# Mutating a nanobody against UPF0248 protein H5T46_05130

The target was the UPF0248 protein H5T46_05130, or possibly one domain of it, and the binder was a 118-residue nanobody.

Target sequence: MIKSKNPRDIINEIKWRGLSLEDCEIVYLHRGAPGDRKVVRATEVEKIEGGFMLIGGTMIPFHRILEIRFKGETVFERRRA

Starting nanobody: QVQLQESGGGLVQPGGSLRLSCAASGSISGIDDIGWYRQVPGKERELVATIDSDGERVFADSARGRFTISRGNAKNTVYLQMNNLKPEDTAVYYCWSLISRGGMRNTWGQGTQVTVSS

Numbering runs sequentially along each chain rather than following an antibody scheme. The target's site combined basic residues (helical R8 and R64, loop residue R31), the histidines H30 and H63, and a largely nonpolar strand surface including F52, M59, I60 and P61. The nanobody met it with all three CDRs and part of its framework. Nothing was measured: all structures were predicted, and each effect came from comparing the computed interfaces.

## D33E/S100V

The modelled interaction got stronger, and this mutant became the running best. In CDR1, E33 kept the aspartate's hydrogen bond to target H63 and salt bridge to target R64, and the longer side chain also lay against H63. In CDR3, S100 had rested on target R31, whereas valine only brushed H30 and R31. The mutations came together, so neither could be credited alone.

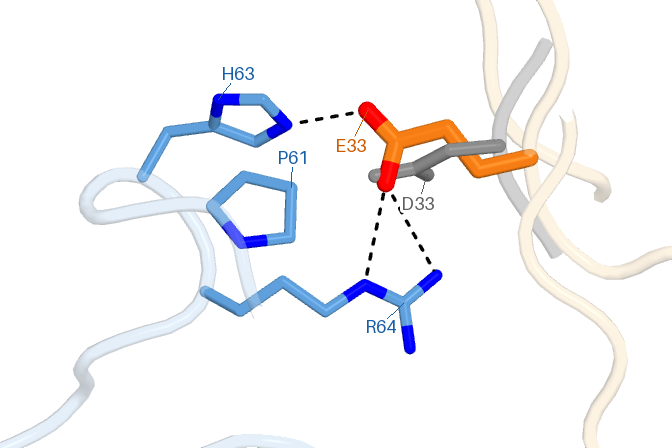
D33E beside target P61, H63 and R64, with the old side chain gray, the new one orange and the target blue. In every panel, a dashed line is a polar contact in that particular model; the text follows the consensus of the predictions, so the two can differ.

## E33G/D52W

This pair made the modelled interaction much weaker. Binder E33 had held target H63 and R64, while D52 in CDR2 had formed salt bridges with target R31 and R80. The mutant could not be placed reliably, perhaps because it lost two carboxylates facing a basic surface.

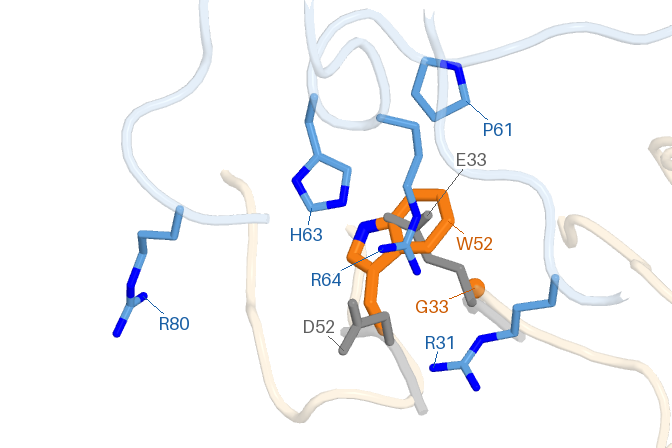
D52W and E33G with target R31, P61, H63, R64 and R80.

## E56D

Shortening this CDR2 acid weakened the modelled interaction. E56 had grazed target R80 and A81, and aspartate reached only A81. Binder S53 also lost its hydrogen bond to target R31, so the cost may have been partly indirect.

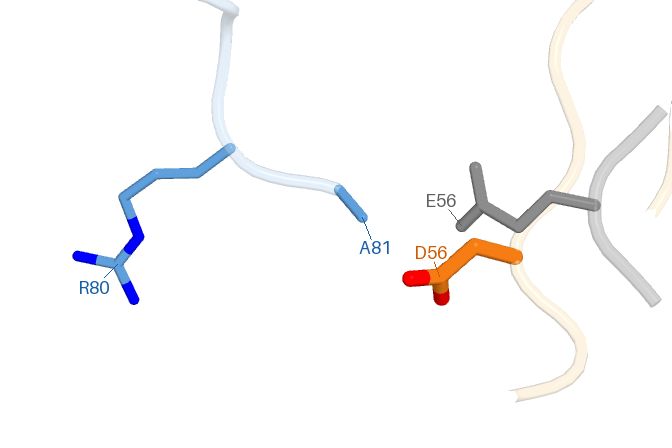
E56D near target R80 and A81.

## T50L/S53Y

The modelled interaction got weaker with these two CDR2 mutations. T50 had sat at the edge of target H63, and S53 had hydrogen-bonded to target R31. Both replacements were bulkier, but the mutant's placement was too uncertain to show what either did.

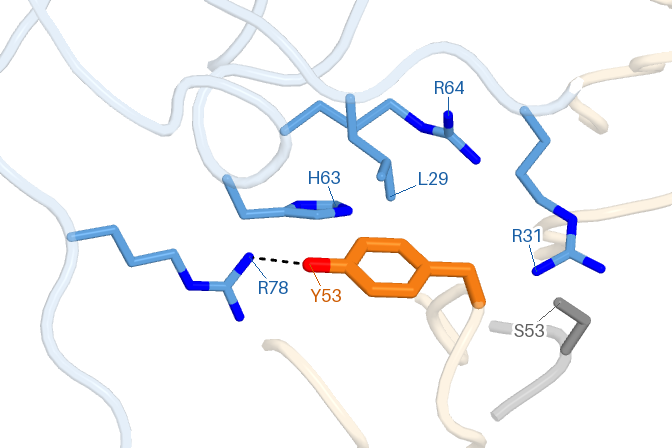
S53Y with target L29, R31, H63, R64 and R78.

## T50Y/N106L

A far weaker modelled interaction followed. Binder N106, in CDR3, had lain against target M59 and hydrogen-bonded to its backbone, a bond that a leucine side chain cannot make. Tyrosine meanwhile added a ring where T50 had skimmed target H63. With no dependable pose, either could have been responsible.

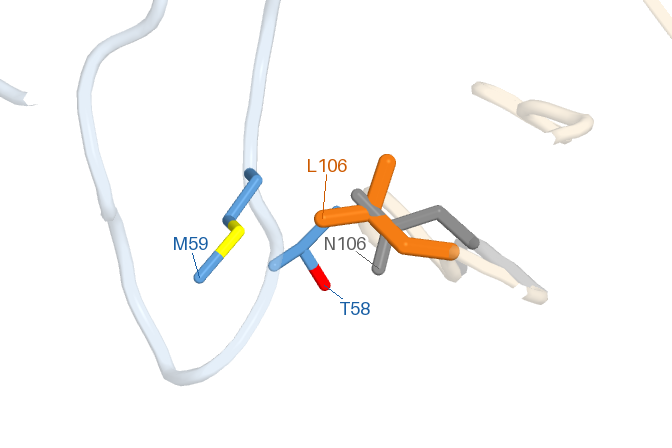
N106L, laid onto the earlier design's pose, beside target T58 and M59.

## D32Y/T50K

Here the modelled interaction weakened sharply. D32 in CDR1 had formed salt bridges with target R31 and R64, and its backbone had hydrogen-bonded to R64. Tyrosine removed that charge, and lysine put a positive one near an already basic site. Both plausibly hurt, though the complex could not be modelled with confidence.

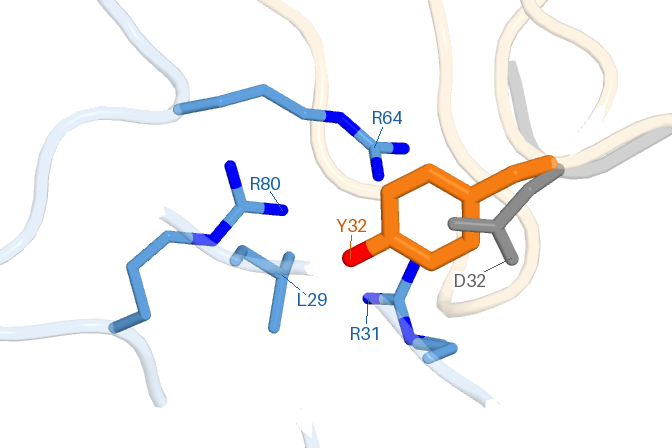
D32Y, laid onto the earlier design's pose, with target L29, R31, R64 and R80.

## M104L

This CDR3 mutation strengthened the modelled interaction and joined the running best. Like methionine, leucine nestled against target Y28, H30 and I60, with its backbone hydrogen-bonded to target T58. The unchanged contacts did not explain the gain, although a branched, less flexible side chain may have fitted this patch more snugly.

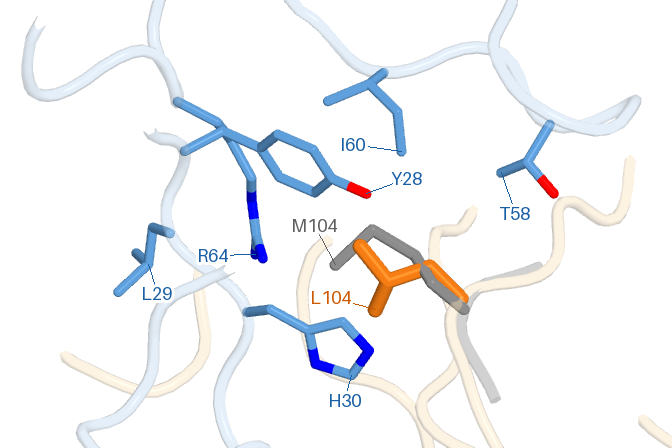
M104L among target Y28, L29, H30, T58, I60 and R64.

## E33D/N106D

The modelled interaction became much weaker. Binder E33, which had engaged target H63 and R64, reverted to the shorter acid. N106D replaced the amide bonded to the backbone of target M59 with a carboxylate, normally unable to donate a hydrogen bond. No reliable pose emerged. The starting design had accommodated D33, which cast suspicion on N106D without isolating it.

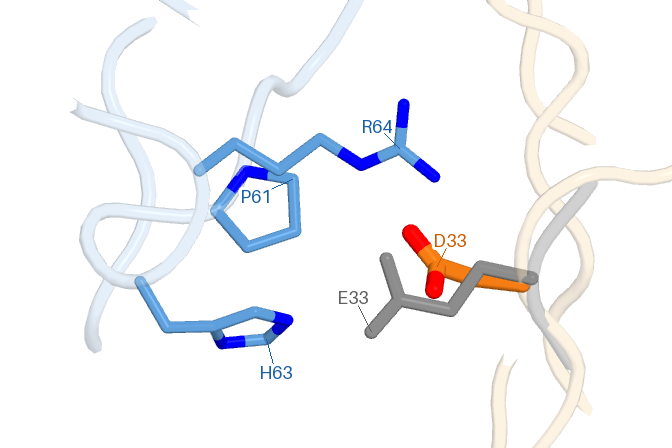
E33D, laid onto the earlier design's pose, with target P61, H63 and R64.

## V100P/L104A

These CDR3 mutations greatly weakened the modelled interaction. Proline skimmed target H30 and R31 as valine had, but alanine gave up leucine's packing against target Y28, H30 and I60 and only grazed T58, M59 and I60. Binder N106 lost its packing against T58 and M59, while framework Y37 gained a hydrogen bond to target H63. Lost nonpolar bulk and a stiffened loop were both possible causes.

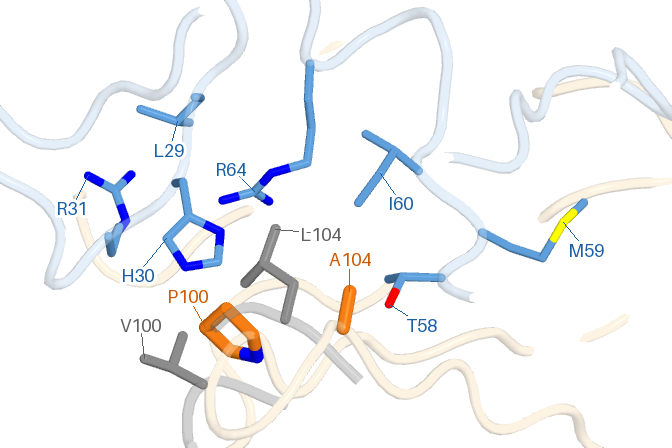
L104A and V100P with target L29, H30, R31, T58, M59, I60 and R64.

## S53T/G103N

The modelled interaction was essentially unchanged, and the running best stayed as it was. Threonine lost the hydrogen bond from binder S53 to target R31, keeping only a light touch. In CDR3, N103 grazed target H30, as glycine had, and also K38. That hydrogen bond seemed dispensable, unless the asparagine compensated.

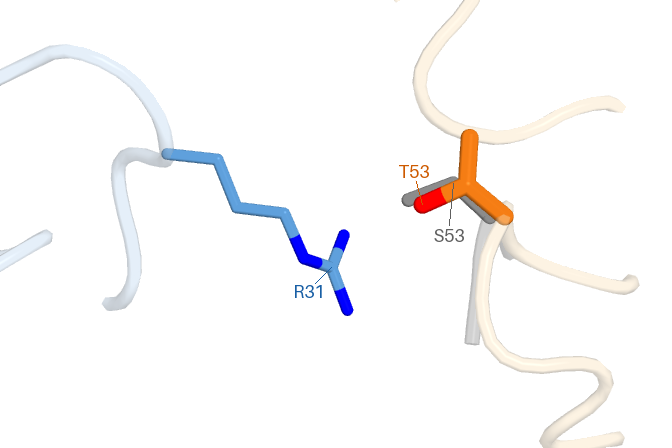
S53T next to target R31.

## D32E/E33N

Changing both CDR1 acids left the modelled interaction far weaker, with no trustworthy pose. Binder D32 had bridged target R31 and R64, and E33 had held H63 and R64. Glutamate kept the charge but lengthened the reach, while asparagine could form no salt bridge, so geometry, charge or both may have mattered.

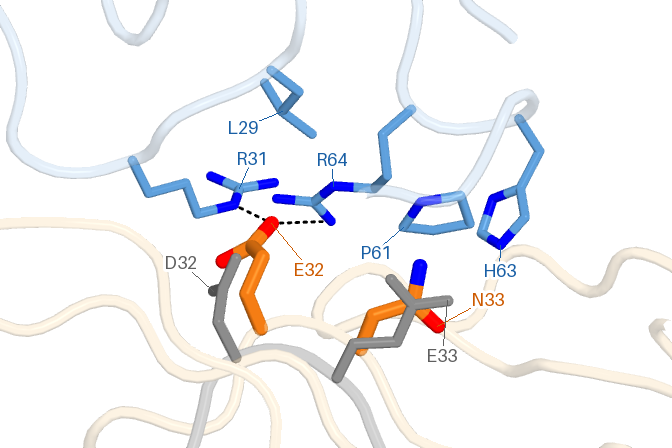
D32E and E33N with target L29, R31, P61, H63 and R64.

## L98R/L104V

The modelled interaction suffered badly. L98 in CDR3 had leaned on target R64, where an arginine would bring like charges together. Valine offered less reach than L104 toward target Y28, H30 and I60. The placement was uncertain, leaving both explanations as inferences.

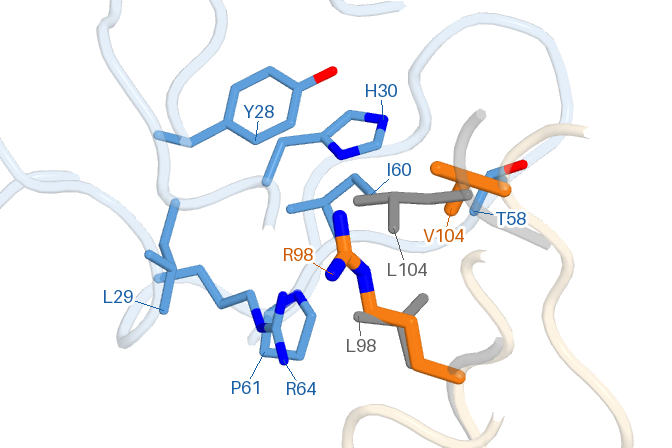
L104V and L98R, laid onto the earlier design's pose, with target Y28, L29, H30, T58, I60, P61 and R64.

## S53Y/L104S

This mutant's modelled interaction was weaker. Binder Y53 lay against target R31 in place of serine's hydrogen bond, and binder D52 lost its salt bridge to that arginine. S104 hydrogen-bonded to target H30 and kept the backbone bond to T58, but lost leucine's packing against Y28, H30 and I60. The new polar contact apparently did not offset the losses.

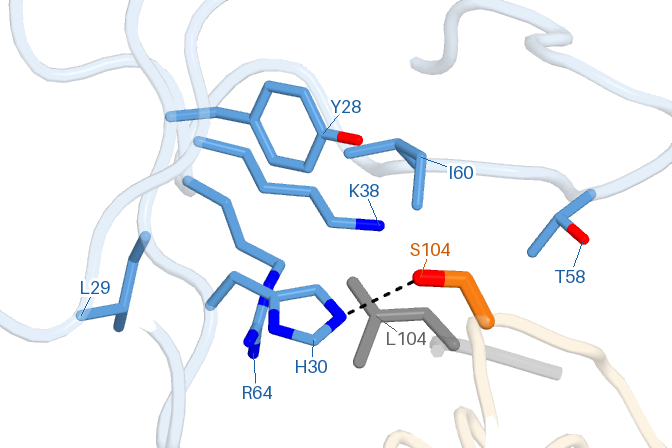
L104S among target Y28, L29, H30, K38, T58, I60 and R64.

## T50N

On its own, this mutation weakened the modelled interaction. Threonine and asparagine both made only glancing contact with target H63, so the contacts offered no explanation. Threonine's branched shape may have suited the binder's own strand better.

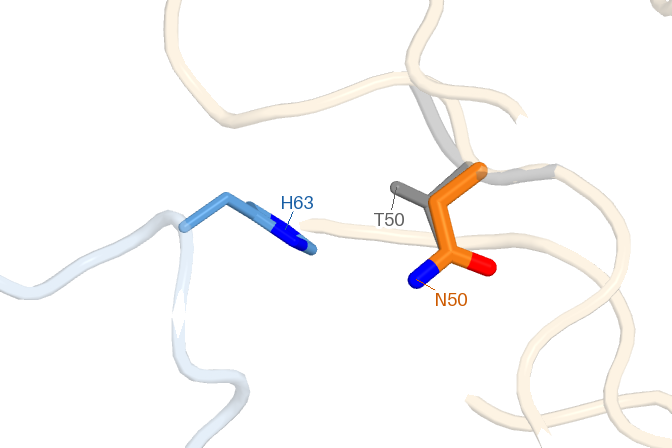
T50N beside target H63.

## D32W

The modelled interaction became far weaker, and the mutant could not be positioned with confidence. Tryptophan removed the salt bridges from binder D32 to target R31 and R64 and added a large ring. This single mutation showed that the position mattered, though it could not separate lost charge from crowding.

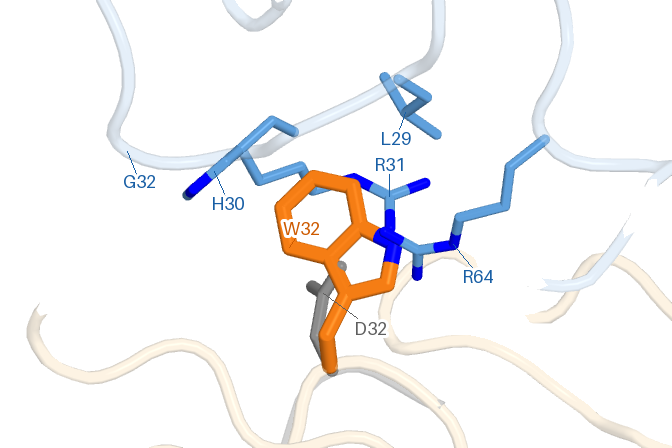
D32W, laid onto the earlier design's pose, with target L29, H30, R31, G32 and R64.

## L98Y/V100A

A large drop in the modelled interaction came with this CDR3 pair. Tyrosine enlarged the side chain resting on target R64, while alanine trimmed the one that had brushed target H30 and R31. Crowding at binder position 98 was conceivable, but the pose was too doubtful to tell.

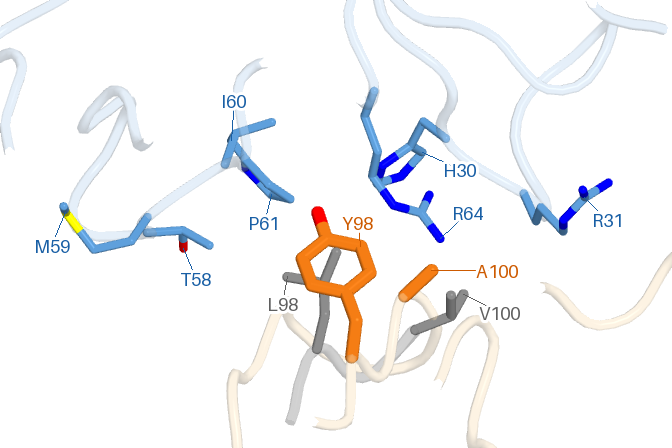
L98Y and V100A with target H30, R31, T58, M59, I60, P61 and R64.

## D52F/S53I

The modelled interaction grew stronger, making this mutant the running best. Binder F52 gave up the aspartate's salt bridge to target R31 and settled against target L29 and R64. I53 exchanged serine's hydrogen bond to R31 for packing against it. Binder L47 and T50 closed in on target H63, while binder V58 lost its packing there and L104 lost target Y28. Arginines have aliphatic stems and flat faces, so nonpolar contact plausibly repaid the lost polar bonds, although neither mutation was tested alone.

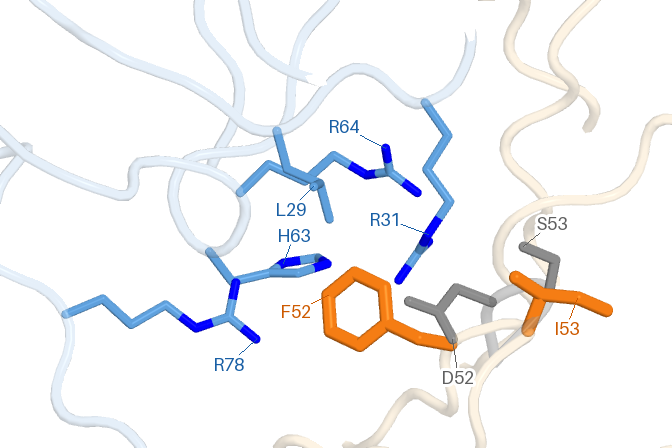
D52F and S53I with target L29, R31, H63, R64 and R78.

## The final design

The best design overall carried D33E/D52F/S53I/S100V/M104L. Its modelled interaction was far stronger than that of the starting nanobody, and its interface was predicted with moderate confidence.

Final nanobody: QVQLQESGGGLVQPGGSLRLSCAASGSISGIDEIGWYRQVPGKERELVATIFIDGERVFADSARGRFTISRGNAKNTVYLQMNNLKPEDTAVYYCWSLIVRGGLRNTWGQGTQVTVSS

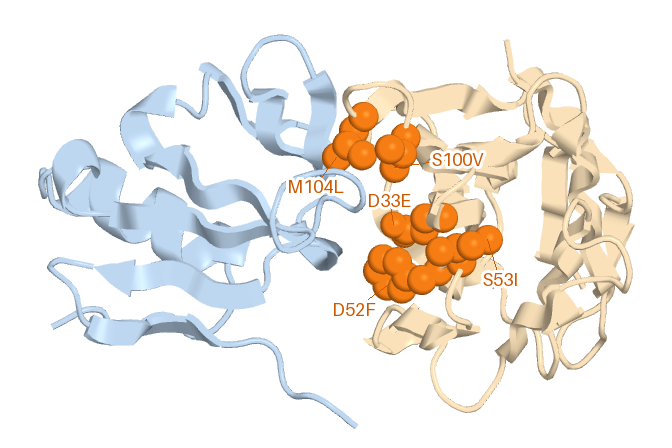
The whole final complex, with the target pale blue, the binder pale orange and the side chains that differ from the start as orange spheres.

## What this target wants from a binder

The predictions favored a binder that met target R31 and R64 with both charge and nonpolar surface. Aspartate at binder position 32 bridged the two arginines, and glutamate at 33 joined R64 to H63. Around those acids, binder F52, I53, L98 and V100 covered the arginines and neighboring L29. On the target's H30 and I60, leucine at binder position 104 was preferred to methionine, and binder N106 supplied an amide for the backbone of target M59.

The models also favored keeping threonine at binder position 50 and glutamate at 56, which reached target R78 in the final design. Binder D54 and E44 paired with target R31 and R8, and binder Y37, W96 and W108 surrounded target F52, though none of these was mutated.

The predictions argued most directly against D32W, T50N and E56D. From paired mutations, and so less firmly, they also discouraged removing the acid at binder position 33, shrinking 104, replacing L98 or N106, and putting bulk or positive charge at 50.